Worked problems on a binder for a bacterial antibiotic biosynthesis monooxygenase

The target is an antibiotic biosynthesis monooxygenase from bacteria, shown here as a single chain that may be one domain of the full protein. The binder is a 90-residue minibinder.

Target sequence: MIVVTFELEAVPGQNQTYVNMVNRLQPMLQKMEGFISVECFQSTLHPAKVMSVTIWEDEAAVLRWRNLDPHLSAQKAGRDRIFHDYHVRVMTVLRDYGLHQRAEAPEDSLIGRH

Starting binder sequence: MSSLGKRYRFRVAEDEDGNVLDAVFRRISEDTAEVEFIYDDFVVRIVFNLKDPESVLEAFLMVMWKNHVIVGLDLERLEEVFEEGIRRLQ

Modelled complex:
């Protein structure tokens, strides 16, 4: 399981535009093999920061997304001075557990007993 | 196909630094068109089927999202530009 985070500092007043863009992409993302989920967060400490968290089954799914659709030809030319500051992290999940998903929970996590 | 080879340019957005995002639509064949998004030195060219034009908007937004480009985007204006651009290609 791969997690990709996109952390960026939005131009003032553009946070909702980013959220709306991700929401507009949901139907396309749901059709992609190996896509699990996406969520968007706004930082409460730094209101100009927005982060999306995408979850994928494996790195092959992430690569398919990066190389999306050979029938849609997108060419990138020139790159200087287009982007605001951003940070990308690609992470492998060591453990995935929650209130109800206990199989990978660490031993020091509280577990009900009967 | 009176639009074949003609280029139709639309202003989509302008950022606070005065950089502009333009969209240039062009019909390539009976069923195939191209849109070129130009933002300073950043260019995205998408070839699409005129019978499925809605996939173009999503493809463009995906490319912008993948490249972290959200400056000056107004989704309502972008949709207007796509509708008018497709109309001119008909």
């Amino acid at each position: 399981m791969i997690v990709v985070t996109f952390e960026l500092e939005a131009v003032p007043g553009q946070n909702q535009t980013y959220v709306n863009m991700v929401n507009r992409l949901q139907p396309m993302l749901q059709k992609m093999e190996g896509f699990i989920s996406v969520e968007c967060f706004q930082s409460t400490l730094h209101p100009a920061k927005v982060m999306s968290v995408t979850i994928w089954e494996d790195e092959a799914a992430v690569l398919r997304w990066r190389n999306l659709d050979p029938h849609l030809s997108a060419q990138k030319a020139g790159r200087d001075r287009i982007f605001h500051d951003y940070h990308v992290r690609v992470m492998t999940v060591l453990r995935d557990y929650g209130l109800h998903q206990r199989a990978e929970a660490p031993e020091d996590s509280l577990i009900g007993r009967h | 196909m009176s639009s074949l080879g003609k280029r139709y340019r639309f202003r989509v957005a302008e950022d606070e630094d005065g950089n502009v995002l333009d969209a240039v639509f062009r019909r390539i064949s009976e069923d195939t068109a191209e849109v070129e998004f130009i933002y300073d030195d950043f260019v995205v060219r998408i070839v699409f089927n005129l019978k499925d034009p809605e996939s173009v908007l999503e493809a463009f937004l995906m490319v912008m999202w993948k490249n972290h480009v959200i400056v000056g985007l107004d989704l309502e204006r972008l949709e207007e530009v796509f509708e008018e651009g497709i109309r001119r290609l008909q």

Structures and binding outcomes alike are computed here, and no experiment has tested them.

The site on the target centers on a helix that carries Tyr18, Met21, Arg24, Leu25 and Met28. Beside it lie strand residues such as Phe6, Val38 and Tyr86, a second helical stretch with Trp65 and Arg66, and loops that include Gln14, Leu72, Ser73, Lys76, Arg81 and His84. The surface is therefore largely nonpolar, with several positive charges. Each problem compares a mutant with the baseline, the best design so far, which at first is the starting binder. Only a mutant with higher predicted affinity becomes the new baseline.

What happens when the binder takes Arg45Lys, in its fourth strand, together with His68Arg, in the loop after its first helix?

Prediction: predicted affinity is about the same, so the baseline stays. Arg45 sits only loosely near target Ser73, Ala74 and Gln75, while Lys45 forms a backbone-to-backbone hydrogen bond with Ser73. At position 68, both His and Arg pack against target Phe6 and Tyr86. Elsewhere, binder Trp65 loses its packing on target Val38. Preserved contacts and unchanged positive charge at 45 probably account for the small effect.

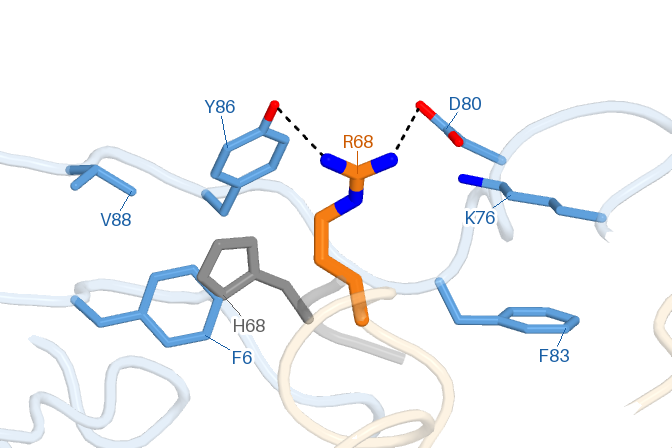
Close-up of His68Arg, with the old side chain gray, the new one orange and target residues, including Phe6 and Tyr86, blue. The close-ups each come from a single predicted structure, whose polar contacts are dashed; the text counts only contacts that most of the models share.

Two leucines of the binder's first helix change next: Leu57Tyr and Leu61Gln. Does the mutant gain or lose?

Prediction: predicted affinity is lower than the baseline's. Leu61 packs on target Met21, Arg24 and Leu25, whereas Leu57 makes only slight contact with Arg24. In the mutant, neither new side chain settles into a reliable position. Gln61 is polar where Leu61 met nonpolar neighbors, a likely handicap, though the pair does not show which replacement costs more.

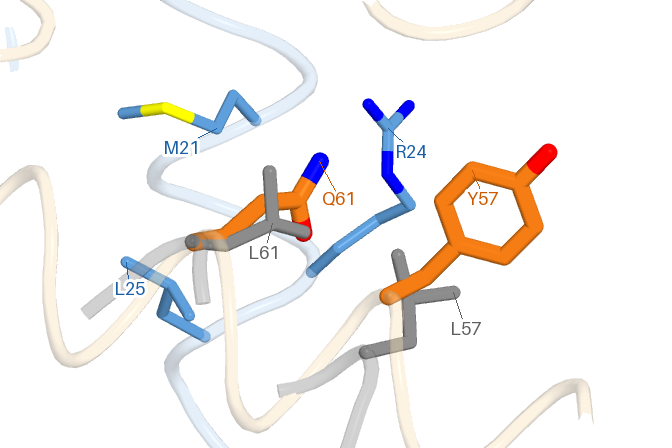
Close-up of Leu61Gln and Leu57Tyr, with target Met21, Arg24 and Leu25.

Consider Asp41Glu, in a binder loop, paired with Glu58Ser, in the first helix. How does this mutant compare?

Prediction: there is little change in predicted affinity, and the baseline is kept. Asp41 lies at the edge of target Ala77 and Gly78; the longer Glu41 packs on target Lys76 instead. Glu58 forms a salt bridge with target Arg24 and packs on Met28, but Ser58 keeps only faint contact with Leu25 and Met28. The new contact at Lys76 may offset the lost salt bridge, although the pair cannot prove it.

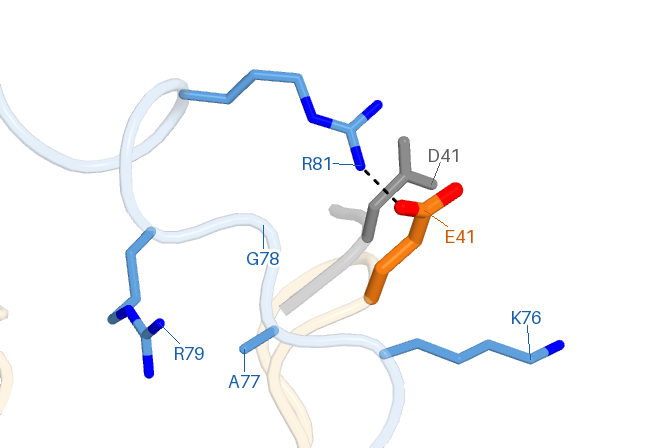
Close-up of Asp41Glu, with target Lys76, Ala77, Gly78 and Arg81.

Now Leu61 is replaced alone, by a long, positively charged side chain: Leu61Arg. What follows?

Prediction: predicted affinity is lower, and the baseline stands. Leu61 packs on target Met21, Arg24 and Leu25; Arg61 has no dependable modelled position. Because this is a single replacement, the loss belongs to it. A positive charge close to target Arg24 is a plausible cause.

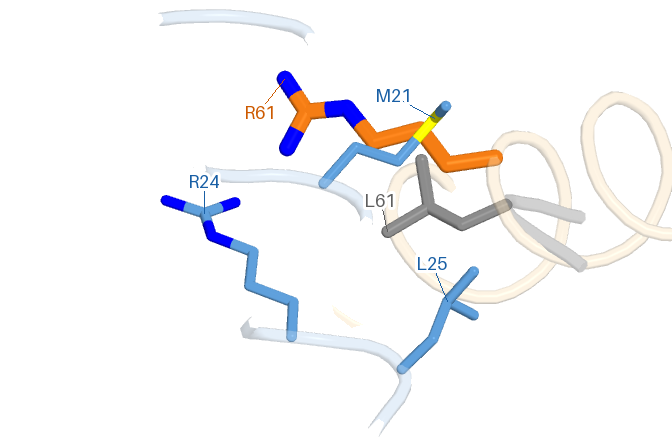
Close-up of Leu61Arg, with target Met21, Arg24 and Leu25.

What is the effect of Val69Ile, in the loop after the first helix, with Leu75Pro, in the second helix?

Prediction: the mutant falls below the baseline in predicted affinity. Val69 packs on target Ile82 and Phe83, and Leu75 on target Asn20. Neither contact can be traced with confidence after the change. Proline fits poorly within most helices, so Leu75Pro is a reasonable suspect, but the two effects are not separated.

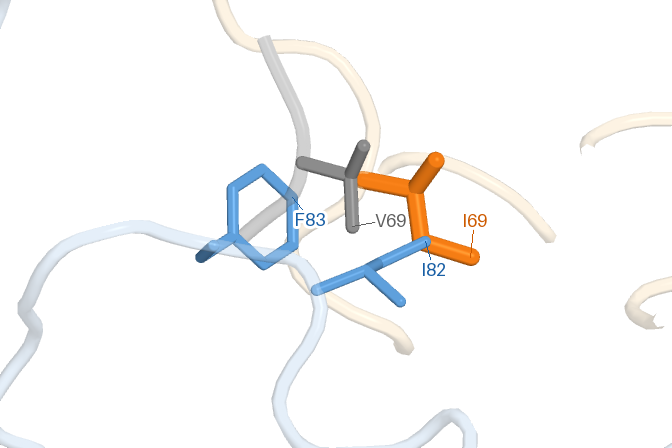
Close-up of Val69Ile, with target Ile82 and Phe83.

Try Ala59Val, in the first helix, with Ile70Gln, in the loop between the helices. One adds nonpolar bulk and the other adds polarity. What is the net result?

Prediction: predicted affinity is higher, and both replacements enter the baseline. Ala59 only grazes target Met28 and Leu72, while Val59 packs on Leu72. Ile70 packs on target Tyr18 and Met21; Gln70 instead packs on Leu8 and Val11, and its side chain hydrogen-bonds to the backbone of Glu9 and Val11. Leu73 also gains a hydrogen bond from its own backbone to target Gln14, while Val69 loses its packing on Ile82. A polar side chain able to bond with exposed backbone probably helps, but the gain is shared by the pair.

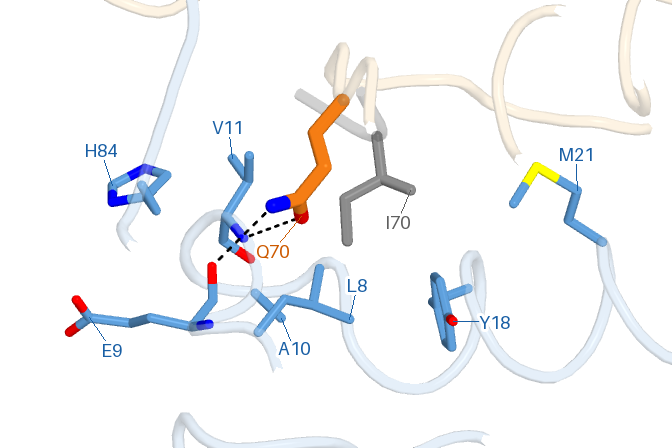
Close-up of Ile70Gln, with target Leu8, Glu9, Val11, Tyr18 and Met21.

Two first-helix positions now receive positive charges: Leu57Lys and Trp65Arg. How does the mutant fare?

Prediction: predicted affinity is far lower, so the baseline is retained. Binder Trp65 hydrogen-bonds to target Tyr18 and packs on a broad set of target residues: Tyr18, Met21, Val22, Leu25, Leu29, Val38, Thr54 and the target's own Trp65. Leu57 packs only on Arg24. The model gives no trustworthy placement for either new side chain. Losing a large aromatic surface is the likely main cost, though Leu57Lys may contribute.

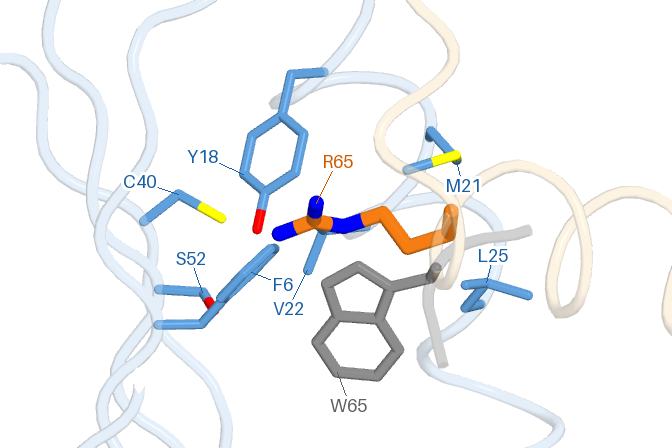
Close-up of Trp65Arg, laid onto the earlier design's pose, with target Tyr18, Met21, Val22 and Leu25.

Asn67Leu, at the end of the first helix, is combined with Leu73Gln, in the following loop. What does swapping polar for nonpolar, and the reverse, do?

Prediction: a far lower predicted affinity, which leaves the baseline in place. Asn67 hydrogen-bonds to target Lys76 and packs on it; a leucine side chain cannot form that bond. Leu73 reaches target Gln14 through its backbone, so the change of side chain does not by itself explain losing that contact. Neither new residue is placed with confidence, and the penalty cannot be divided between them.

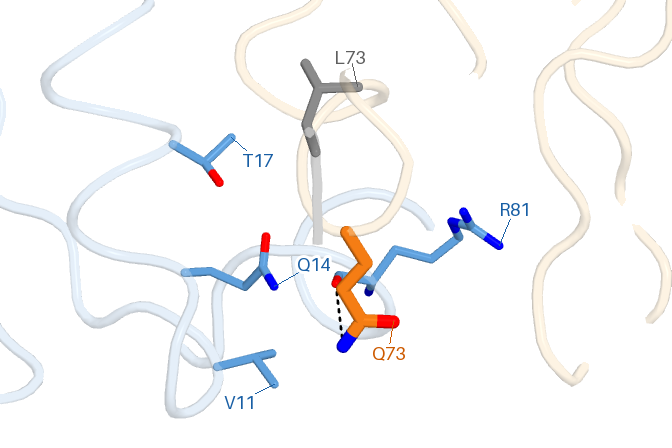
Close-up of Leu73Gln, with target Val11, Gln14, Thr17 and Arg81.

Consider Asp17Tyr, in a binder loop, and Glu79Asp, in the second helix. Does this mutant improve on the baseline?

Prediction: yes, predicted affinity is higher, and both replacements are carried forward. Asp17 makes no steady contact with the target, whereas Tyr17 packs on target Phe83. Glu79 and Asp79 both form a salt bridge with target Arg24, though the shorter Asp gives up the packing. Nearby, Glu16 gains a hydrogen bond to target His84, while Asp40 loses its packing on Arg81. The new aromatic contact is a plausible source of the gain, but the pair leaves this open.

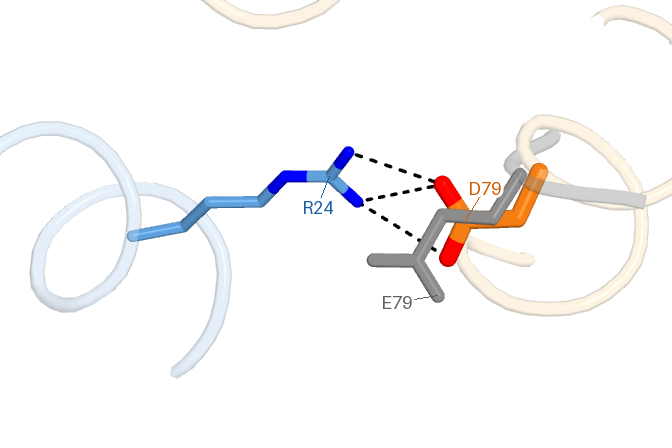
Close-up of Glu79Asp, with target Arg24.

Leu61Phe and Val63Ile, both in the first helix, keep the side chains nonpolar but make them larger. Is that enough?

Prediction: predicted affinity is lower, and neither replacement is kept. Phe61 packs on the same target residues as Leu61: Met21, Arg24 and Leu25. Val63 packs on target Leu72, but Ile63 hardly reaches it. Leu75 gains packing on Thr17, while Glu16 loses its bond to His84 and Trp65 its packing on Met21. The extra bulk may disturb neighboring contacts, with the share of each replacement unknown.

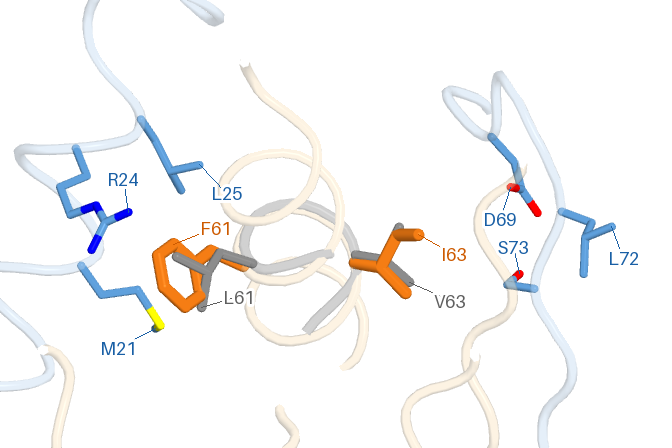
Close-up of Leu61Phe and Val63Ile, with target Met21, Arg24, Leu25 and Leu72.

Leu61 is replaced alone once more, this time by lysine: Leu61Lys. What is expected?

Prediction: predicted affinity is far lower, and the baseline remains. The leucine's packing on target Met21, Arg24 and Leu25 gives way to a lysine whose position the model cannot fix. As with Leu61Arg, a positive charge near Arg24 is a likely problem.

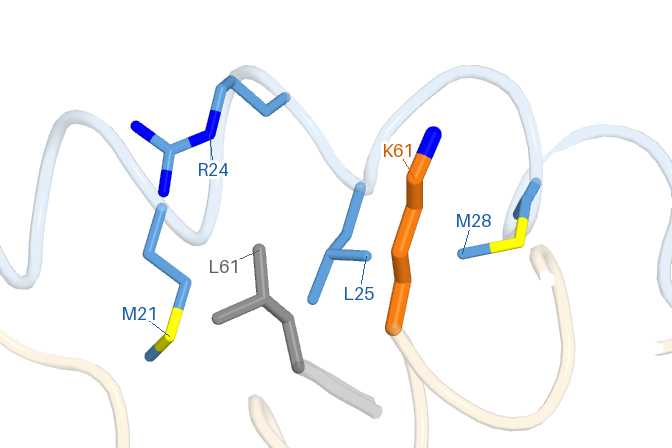
Close-up of Leu61Lys, with target Met21, Arg24, Leu25 and Met28.

Lys66Ile, in the first helix, exchanges a charged side chain for a nonpolar one. What does this single replacement do?

Prediction: predicted affinity is far higher, and Ile66 joins the baseline. Lys66 packs on target Trp65 and its side chain hydrogen-bonds to the backbone of Arg66 and Leu68. Ile66 gives up those bonds and packs on Trp65 and Arg66. Elsewhere, Glu58 gains packing on Leu25, Met62 on Leu68 and His68 on Val88. A nonpolar side chain probably suits the face of Trp65 better, and here the gain belongs to one replacement.

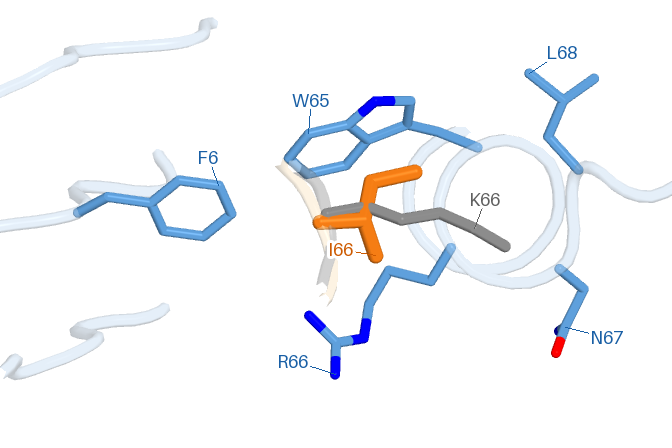
Close-up of Lys66Ile, with target Trp65, Arg66 and Leu68.

What if Tyr39Lys, in the third strand, is joined by Asp40Glu, in the next loop?

Prediction: predicted affinity drops far below the baseline's. Tyr39 touches target Phe83 only lightly, but Asp40 packs on target Arg81 and forms a salt bridge with it. Both new side chains lack a reliable pose. Glu40 keeps the negative charge, so charge alone does not explain the loss; lysine in place of an aromatic near Phe83 may matter too.

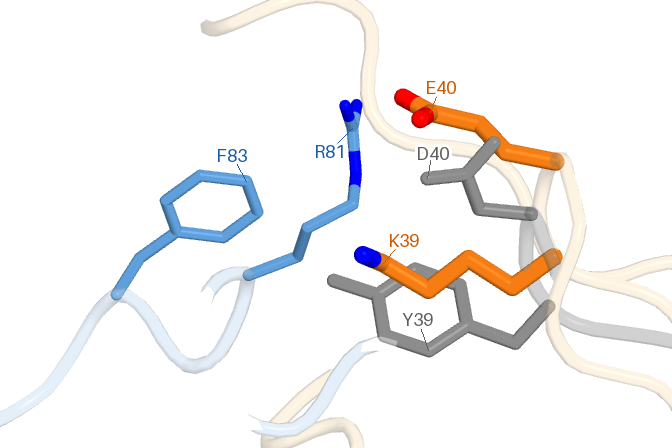
Close-up of Asp40Glu and Tyr39Lys, laid onto the earlier design's pose, with target Arg81 and Phe83.

Asp79Arg, in the second helix, reverses a charge. Where does that leave the mutant?

Prediction: with far lower predicted affinity, and the baseline is unchanged. Asp79 forms a salt bridge with target Arg24; Arg79 holds no steady contact with the target. Gln70 gains packing on Leu8, evidently without making up the difference. Two positive charges should repel, which fits this single-replacement loss.

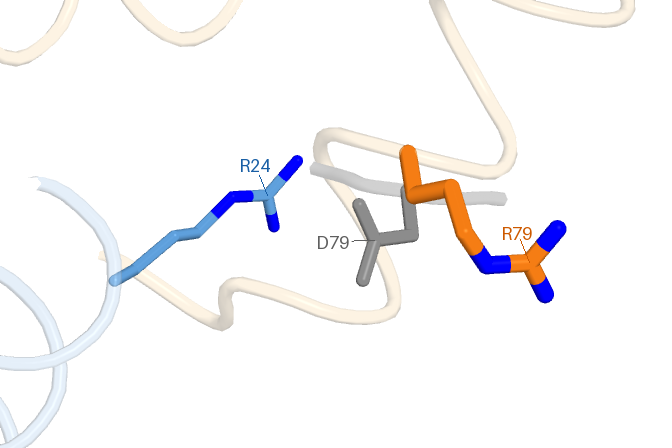
Close-up of Asp79Arg, with target Arg24.

Two loop positions change together: Glu16Arg and Gln70Ala. What is the outcome?

Prediction: predicted affinity is far lower, so both are dropped. Glu16 hydrogen-bonds to target His84, while Arg16 packs on Val11. Gln70 packs on Ala10 and Val11 and its side chain bonds to the backbone of Glu9 and Val11; Ala70 only packs on Met21. Some packing appears around Ile82 and Phe83, but Tyr17 leaves Phe83 and Leu73 loses its backbone bond to Gln14. Alanine cannot replace the glutamine's side-chain bonds, a probable part of the cost.

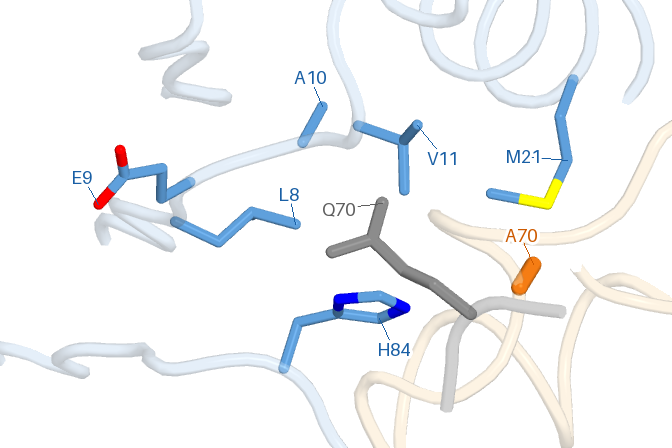
Close-up of Gln70Ala, with target Glu9, Ala10, Val11 and Met21.

Ile46Lys, in the fourth strand, places a positive charge near target Asp69. Does the mutant benefit?

Prediction: no, its predicted affinity is far lower, and Ile46 stays. Ile46 packs on target Leu72. Lys46 keeps that packing, adds packing on Asp69 and forms a salt bridge with it. However, Glu58 loses its salt bridge with Arg24 and its packing on Leu25, while Glu54 picks up a salt bridge with Arg24. These exchanges do not clearly explain so large a drop.

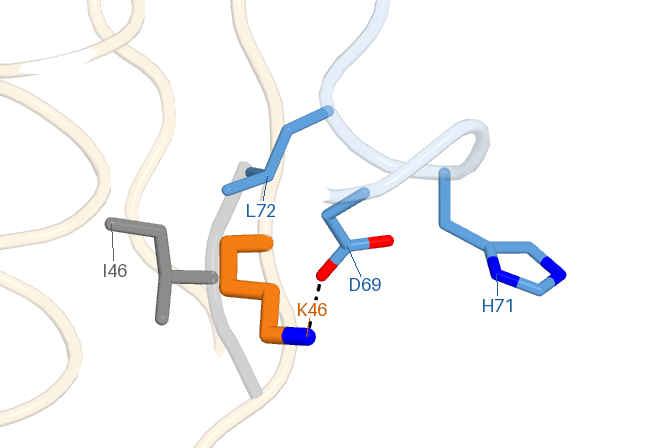
Close-up of Ile46Lys, with target Asp69, His71 and Leu72.

Next come Tyr17Asp, in the loop, and Val59Ala, in the first helix, which restore the starting residues at both positions. How does the mutant compare with the baseline?

Prediction: predicted affinity is far lower. Tyr17 packs on target Phe83, and Val59 on Met28 and Leu72; neither Asp17 nor Ala59 is confidently placed. Both replacements remove nonpolar surface, which likely weakens the fit, but their separate costs are unknown.

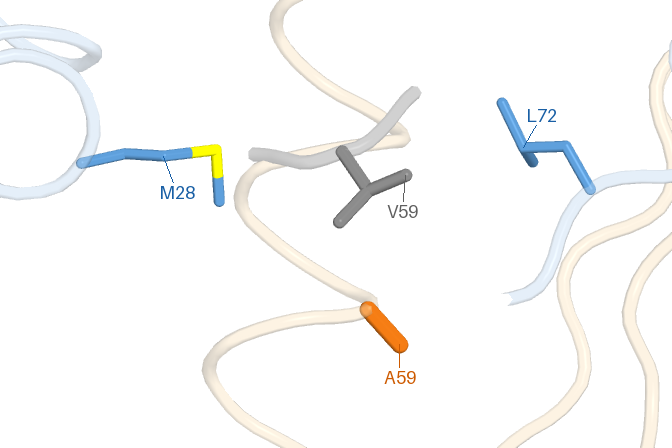
Close-up of Val59Ala, laid onto the earlier design's pose, with target Met28 and Leu72.

Finally, Glu16Ile, in the loop, is paired with Arg45Glu, in the fourth strand. What changes?

Prediction: predicted affinity is lower, and the baseline holds. Glu16 gives up its hydrogen bond to target His84, and Ile16 packs on Pro12 instead. Arg45 hydrogen-bonds to target Ser73, while Glu45 makes only marginal contact there. Asn67 also loses its packing on Lys76, and Leu73 its backbone bond to Gln14. The lost polar contacts fit the decline without showing which replacement matters more.

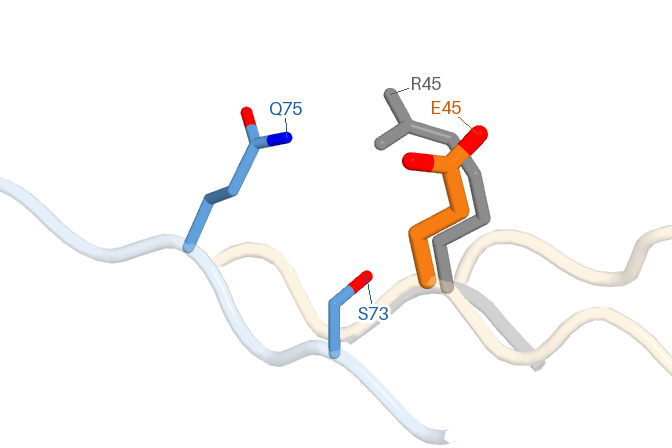
Close-up of Arg45Glu, with target Ser73 and Gln75.

The overall best design is the mutant that added Lys66Ile. It carries Asp17Tyr, Ala59Val, Lys66Ile, Ile70Gln and Glu79Asp, and its predicted affinity is far higher than the starting binder's.

Final binder sequence: MSSLGKRYRFRVAEDEYGNVLDAVFRRISEDTAEVEFIYDDFVVRIVFNLKDPESVLEVFLMVMWINHVQVGLDLERLDEVFEEGIRRLQ

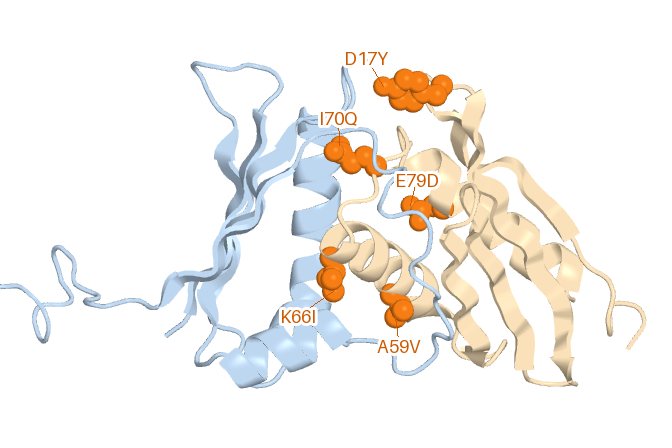
The whole final complex, with the target pale blue, the binder pale orange and the side chains that differ from the start shown as orange spheres.

What does this target want from a binder? The predictions favor a nonpolar first helix against the target's helix. Position 61 favors leucine: arginine and lysine each lower predicted affinity alone, and glutamine and phenylalanine do so in pairs. Trp65 has the broadest contacts and is best kept aromatic, though its arginine replacement was tested only with another change. Position 66 favors isoleucine over lysine, the clearest single gain. Valine at 59 and tyrosine at 17 look useful, but they rise and fall together with other replacements or each other. Ile46 should stay nonpolar, even with target Asp69 nearby.

Polar groups pay off at particular places. Position 79 needs a negative charge facing target Arg24, and arginine there is strongly disfavored. Glu58 also meets Arg24, yet its loss was tolerated in one pair. Gln70 suits the exposed backbone of Glu9 and Val11, while Glu16 near His84, Asp40 near Arg81 and Asn67 near Lys76 are best left alone, with the caution that each was tested only in a pair. Above all, avoid adding positive charge beside Arg24, and avoid trading nonpolar packing for a charge merely because an opposite charge lies within reach.